The target is a TfoX/Sxy family protein from a Xanthomonadales bacterium.

Target sequence: MTASEKIRNVGPRSAAWLRQVGVRNTEELKAMGSVEVFRRIVKAGFKPSLNLLYAMAGAEDDCHWTALDEDRKAALILAAEQINTEAKVRRKAHALGRDPDEMVAQHREALAQAAAEATGD

Starting binder sequence: SKEINVDAMEFTADFLESLVKKQEGDPKLAEKVVKLFLKIAAGIVKAFERAAKEDPEAAKLLKRLRKIVKKAKKKHKKIVDAIKKANN

The predicted pose of the binder on its target:
Amino acid sequence: MTASEKIRNVGPRSAAWLRQVGVRNTEELKAMGSVEVFRRIVKAGFKPSLNLLYAMAGAEDDCHWTALDEDRKAALILAAEQINTEAKVRRKAHALGRDPDEMVAQHREALAQAAAEATGD
Amino acid sequence: SKEINVDAMEFTADFLESLVKKQEGDPKLAEKVVKLFLKIAAGIVKAFERAAKEDPEAAKLLKRLRKIVKKAKKKHKKIVDAIKKANN
Repeated sequence: MTASEKIRNVGPRSAAWLRQVGVRNTEELKAMGSVEVFRRIVKAGFKPSLNLLYAMAGAEDDCHWTALDEDRKAALILAAEQINTEAKVRRKAHALGRDPDEMVAQHREALAQAAAEATGD
Repeated sequence: SKEINVDAMEFTADFLESLVKKQEGDPKLAEKVVKLFLKIAAGIVKAFERAAKEDPEAAKLLKRLRKIVKKAKKKHKKIVDAIKKANN
């Protein structure tokens, strides 16, 4: 087992969350990707901030998070909001007695279909 | 399975509404986020229009989506105007 290493831009509390989703170092962060790590932390029941997503993206890009350009940040904001919406979908699925993973997949497919049609503009 | 169901439509509208509401602070970043939203929203409207033909609940959600898009267009204009004033 590789020992945990300090990840650029990531403090000790956030690092503990990363370890709980299987990310112990920058190599593992790069392999999974910042957005997927963020998604798994939210799915695990934590409430990570957008700043954590920026921090992880900076580490993934080998830079301080303040060096992320505006297009990169805008994409991360959209991703974070989608992930937070997925958490709402899972809570609704539980309330309705439905499969939460299936409901999230249906929601994702609706957005994917919309993205495909937007390129037809 | 080929068409967007009503639950997925409602969550999509919730996502878009939340995204637009949260755009405060840095106007250059906010402008880029709302611009991406408007690009995506055009496709979402087309997808909802197909569902609305067959389901009255989908038609209600389409009306809601159009209101969100209208608000987002107004917000985009305000942000662009604010950026222009800051650059003077």

Every structure and outcome here is a computational prediction, and none comes from an assay.

Taken on its own, p.Lys2Phe appears to be binding-neutral in the prediction. In the binder's first helix, Lys2 only grazes the target's Gln113, while the phenyl ring rests against Glu109, Ala110 and Gln113. The extra contact seems to count for little so near the binder's end, and the replacement is not kept.

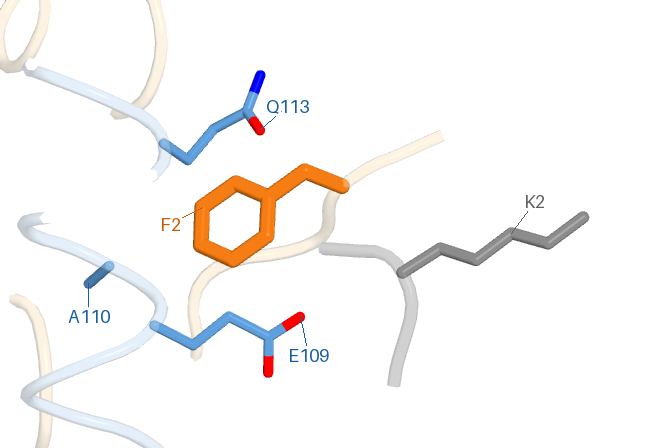
The p.Lys2Phe site with target Glu109, Ala110 and Gln113, showing the old side chain in gray, the new one in orange and target residues in blue. Only one of the repeated predictions is pictured each time, with dashes for its possible hydrogen bonds; the description keeps to bonds found in a majority of the models.

As a result of p.Asn5His, predicted affinity is neither gained nor lost. Histidine turns a glancing contact between the first helix and the target's Gln106 into closer packing, to no evident benefit. Asn5 stays.

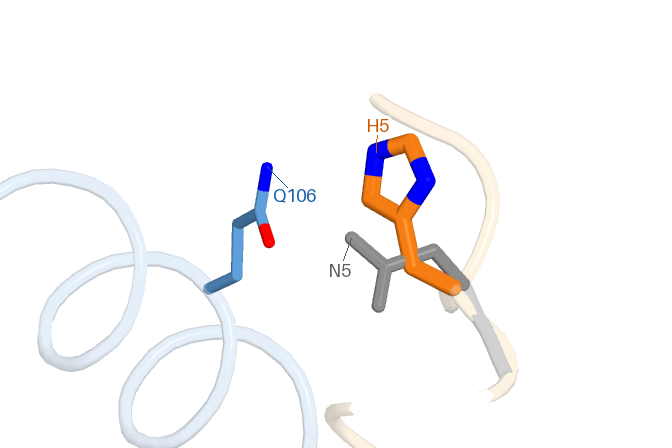
The p.Asn5His site beside target Gln106.

Under p.Leu19His + p.Leu29Gln + p.Gly43Leu, the interface is expected to become much weaker. Binder Leu19, in the first helix, lies against target Leu78 and Glu81. In the second helix, Leu29 covers target Glu70, Lys73, Ala74 and Ile77, and Gly43 skims Ala114, Glu117 and Ala118. The variant has no reliable bound position and is dropped. Polar groups may spoil the leucine contacts, or bulk at position 43 may crowd the target, but this step cannot separate the causes.

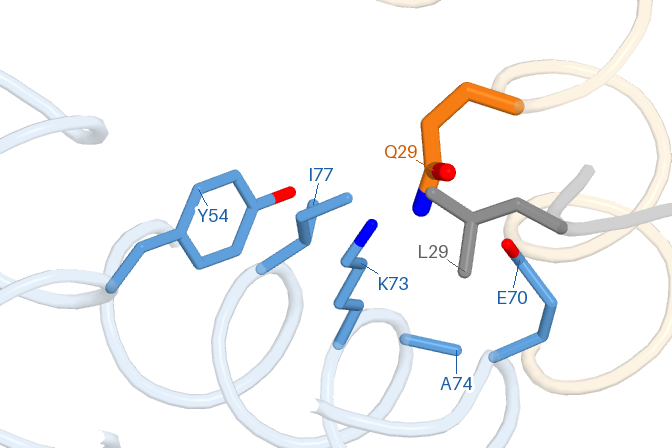
The p.Leu29Gln site with target Tyr54, Glu70, Lys73, Ala74 and Ile77.

Versus the working design, the p.Phe15Ile variant is predicted to be the weaker binder. From the first helix, Phe15 spans the target's Glu81, Gln82, Thr85 and Leu111, whereas isoleucine reaches only Gln82 and Thr85. Binder Phe11 picks up target Thr85, but binder Ile4 and Leu36 lose target Ala110 and Ala74, respectively. In this pose the smaller side chain probably leaves space unfilled, and Phe15 stays.

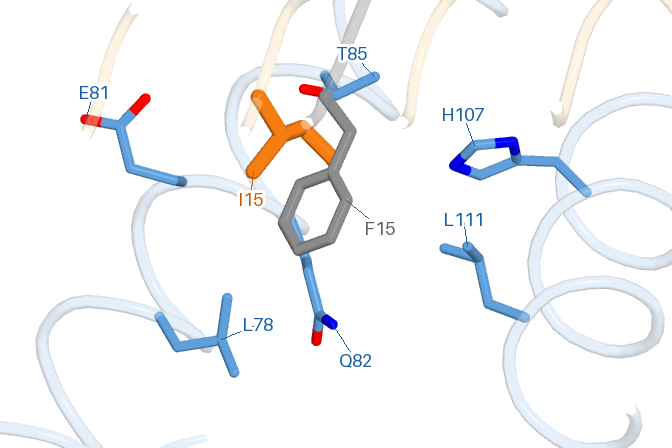
The p.Phe15Ile site with target Leu78, Glu81, Gln82, Thr85, His107 and Leu111.

Applied to this binder, p.Lys32Phe is predicted to be detrimental to binding. Lys32, in the second helix, lies along the target's Glu70 and Asp71 and forms a salt bridge with Asp71. Phenylalanine touches both but cannot pair with either charge, and binder Leu36 loses target Ala74. This acidic patch likely prefers a positive partner, and the lysine is retained.

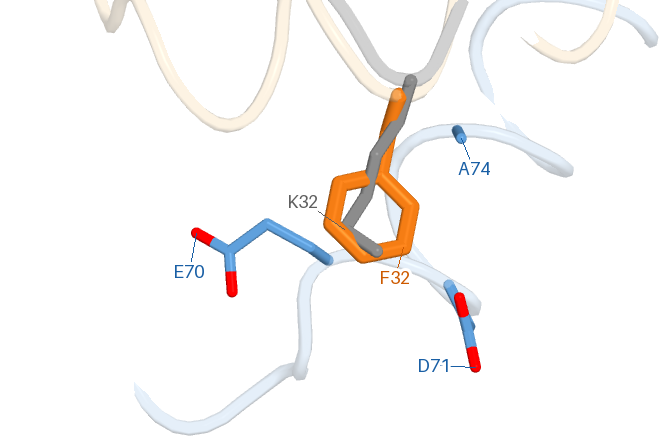
The p.Lys32Phe site with target Glu70, Asp71 and Ala74.

By itself, p.Ile4Val appears neutral for modelled binding. Ile4, early in the first helix, meets the target's Ala110, while the shorter valine makes no lasting contact. That contact seems dispensable, and the working design is unchanged.

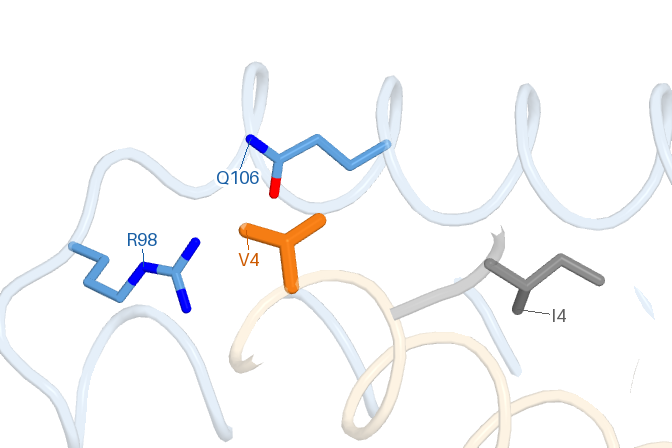
The p.Ile4Val site with target Arg98 and Gln106, the old binder laid onto the new pose.

With p.Thr12Arg, predicted affinity is gained. Thr12, in the first helix, hardly reaches the target's His107 and Leu111, but arginine lies against Ala110 and Leu111. Binder Phe15 and Ile40 also come to rest on target Leu78. In exchange, the binder gives up Ile4's contact with target Ala110, Phe11's with His107 and Asp7's salt bridge to Arg98. Arginine's long aliphatic stem probably fills a gap that threonine leaves open. The variant becomes the working design.

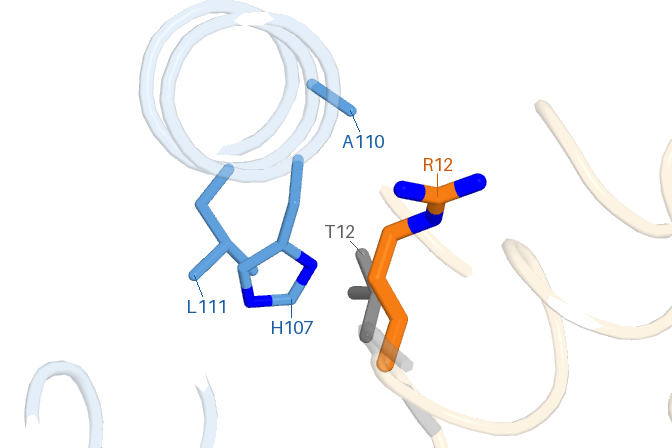
The p.Thr12Arg site with target His107, Ala110 and Leu111.

Under p.Asp7Tyr + p.Leu19Tyr + p.Lys32Arg, the modelled interface becomes neither stronger nor weaker. Binder Tyr7 leans on target Lys92, which Asp7 only brushes, and position 19 trades target Leu78 and Glu81 for Leu50 and Ile77. Binder Arg32 forms salt bridges with both Glu70 and Asp71 on the target and touches Ala74. The binder shifts, so that its Ile4 meets target Val89 and Met103 and its Asn5 hydrogen-bonds to His107, while its Arg12 loses Ala110 and its Phe15 loses Leu78 and Gln82. Gains and losses may cancel, and none of the replacements is kept.

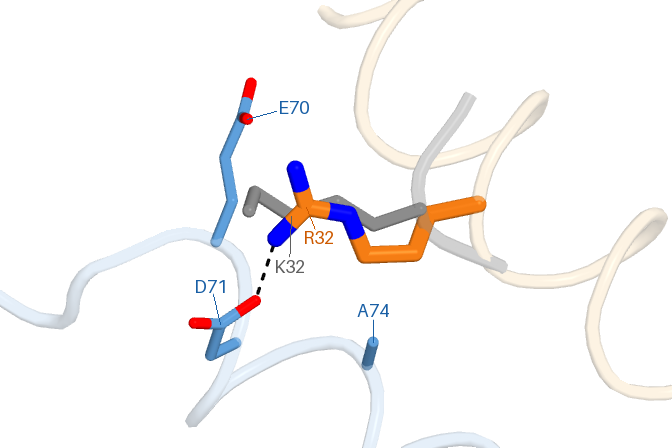
The p.Lys32Arg site with target Glu70, Asp71 and Ala74.

Against the working design, the p.Phe11Arg + p.Leu36Lys + p.Ile44Arg variant is predicted to be much the weaker binder. In the first helix, Phe11 sits against the target's Lys88, Val89 and Lys92. In the second, Leu36 covers target Ala74 and Leu78, and Ile44 lies at the edge of Leu111 and Ala114. The variant finds no dependable pose and is discarded. Putting charges at these nonpolar positions is the likely cause, though no single replacement can be blamed.

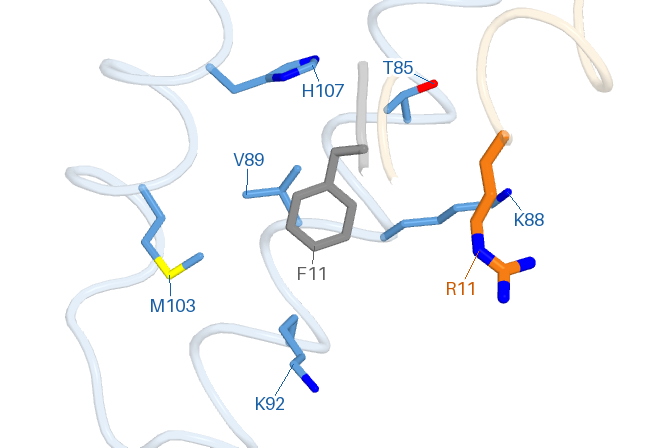
The p.Phe11Arg site with target Thr85, Lys88, Val89, Lys92, Met103 and His107, the variant laid onto the earlier design's pose.

In this binder, p.Ile44Ala is predicted to be highly detrimental. Ile44 only skims the target's Leu111 and Ala114, and alanine still skims Ala114, so the contacts do not explain a loss this large. The isoleucine may help hold the binder's own helices in place, and it stays.

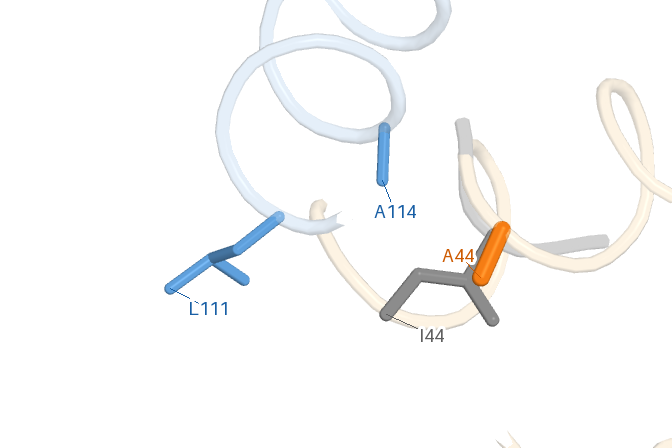
The p.Ile44Ala site with target Leu111 and Ala114.

Taken together, p.Phe11Tyr + p.Gln23Ala + p.Lys32Leu appear to strongly disfavor binding in the prediction. The binder gains a hydroxyl on the ring facing target Lys88, Val89 and Lys92, shortens a loop residue that grazes Ile77, and loses the charge paired with Asp71. No convincing bound arrangement remains, and the set is dropped. The lost charge fits the p.Lys32Phe result, but either of the other replacements could contribute.

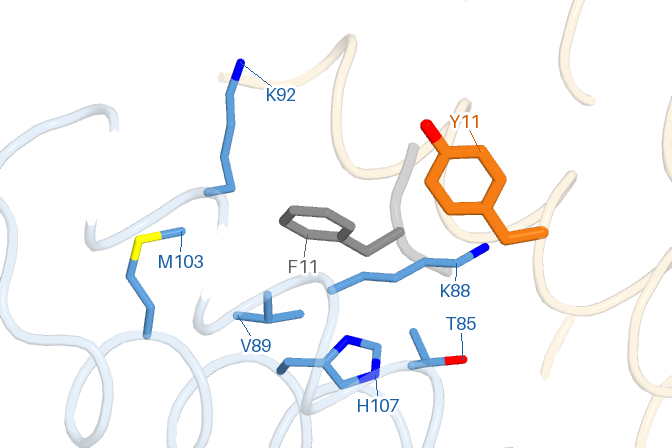
The p.Phe11Tyr site with target Thr85, Lys88, Val89, Lys92, Met103 and His107, the variant laid onto the earlier design's pose.

As a result of p.Phe11Asp, much predicted affinity is lost. Aspartate forms a salt bridge with the target's Lys92 but gives up the ring's packing against Lys88, Val89 and Lys92. Although the lysines offer charge, their stems and the valine make a nonpolar surface that seems better served by a hydrophobic ring. Phe11 remains.

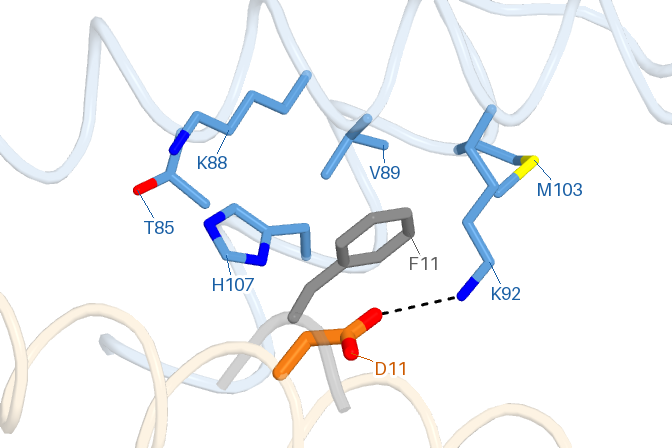
The p.Phe11Asp site with target Thr85, Lys88, Val89, Lys92, Met103 and His107.

Under p.Val33Asp, the interface is expected to become far weaker. Val33, in the second helix, fits against the target's Ala74 and Ile77, and with aspartate the binder has no well-defined pose. A carboxylate there would probably have to shed water without finding a partner. The valine is kept.

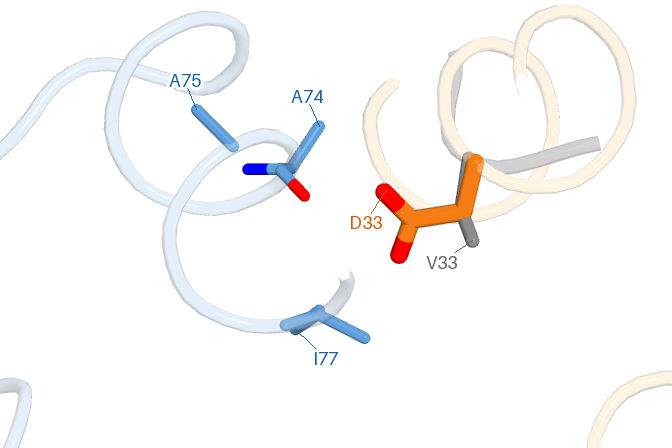
The p.Val33Asp site with target Ala74, Ala75 and Ile77, the variant laid onto the earlier design's pose.

Compared with the working design, the p.Arg12Asp variant is predicted to bind much more weakly. Aspartate hydrogen-bonds to the target's His107 but abandons Ala110 and Leu111. Along the second helix, binder Lys32, Leu36 and Ile40 lose their packing with target Asp71, Ala74 and Leu78, respectively. Like the threonine, aspartate is probably too short, and its negative charge may add to the cost. Arg12 stays.

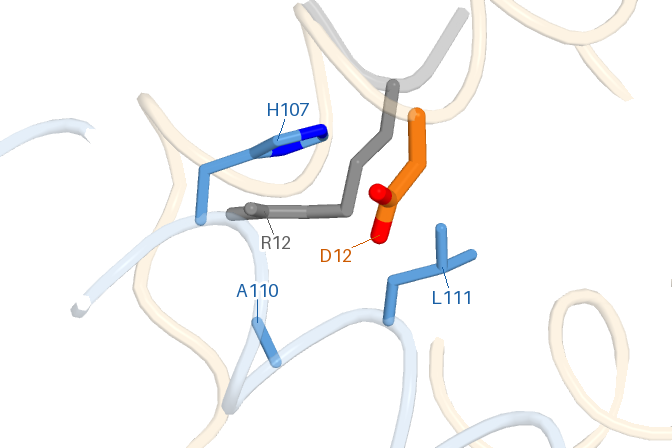
The p.Arg12Asp site with target His107, Ala110 and Leu111.

Applied to this binder, p.Lys28Arg is predicted to be neutral. Both side chains carry a positive charge and only brush the target's Glu70 from the second helix. The replacement is not adopted.

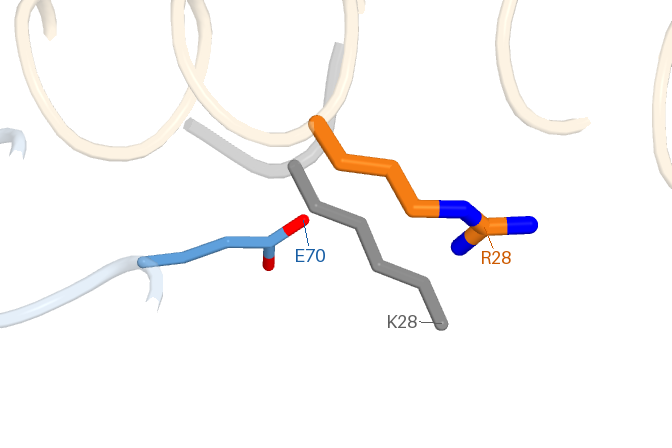
The p.Lys28Arg site beside target Glu70.

On its own, p.Asn5Asp appears to favor binding in the prediction. Binder Asn5 has no persistent contact in the working design, whereas aspartate forms a salt bridge with the target's Arg98. Binder Asp7 regains its own bridge to Arg98 and meets target Leu96, and binder Arg12 reaches His107. Since histidine at position 5 made no difference, the negative charge is the likely benefit. This variant becomes the working design.

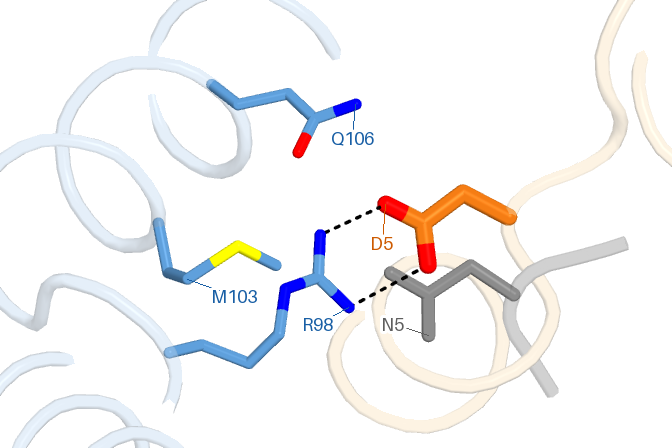
The p.Asn5Asp site with target Arg98, Met103 and Gln106.

As a result of p.Ile4Val + p.Phe15Ile + p.Gly25Asn, predicted affinity is gained, and all are carried forward. The binder shifts, and its Val4 meets target Met103, where Ile4 had no stable contact. Position 15 leaves target Leu78, Gln82 and Leu111, keeps Glu81 and Thr85, and adds Asn84 and Lys88. Loop position 25 makes no consistent contact before or after. Binder Asp5 and Asp7 both release target Arg98, the former now hydrogen-bonding to His107 and the latter leaving Leu96 for a salt bridge with Lys92. Tried singly on the starting design, p.Ile4Val is neutral and p.Phe15Ile unfavorable, so the gain may depend on the new pose or the replacements already kept. No one replacement can take the credit.

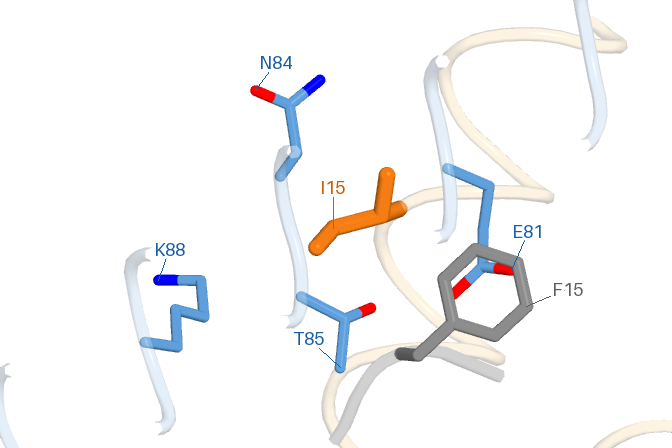
The p.Phe15Ile site with target Glu81, Asn84, Thr85 and Lys88, the old binder laid onto the new pose.

The best design overall carries p.Ile4Val + p.Asn5Asp + p.Thr12Arg + p.Phe15Ile + p.Gly25Asn. It is predicted to bind far better than the starting design, with a confidently modelled interface.

Final binder sequence: SKEVDVDAMEFRADILESLVKKQENDPKLAEKVVKLFLKIAAGIVKAFERAAKEDPEAAKLLKRLRKIVKKAKKKHKKIVDAIKKANN

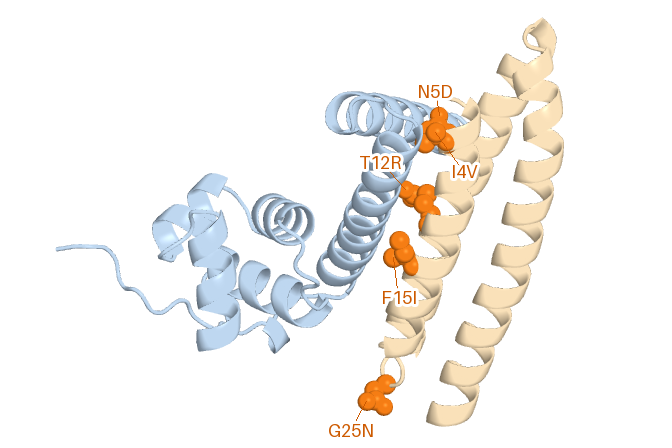
The whole final complex, with the target pale blue, the binder pale orange and side chains that differ from the start as orange spheres.

The predictions favor nonpolar cover for the target's Ala74, Ile77 and Leu78, supplied by binder Val33 and, on less direct evidence, Leu19, Leu29 and Leu36. They also favor phenylalanine at binder position 11, near target Lys88, and isoleucine at 44, beside Ala114. Position 12 does best with arginine, which in the final pose lies along target Thr85 and Leu111 and forms a salt bridge with Glu81. Position 15 takes a hydrophobic residue whose preferred size seems to depend on the pose.

Around this core, the predictions favor a positive side chain at binder position 32, facing target Asp71, and aspartate at 5, near Arg98 or His107. Binder Lys46 and Arg50 pair with target Asp121 and Glu117, though neither is tested. The changes to avoid are aspartate at binder positions 11, 12 or 33, trimming Ile44 to alanine and removing the charge at 32. A new salt bridge or hydrogen bond at 11 or 12 is not predicted to repay the packing it displaces.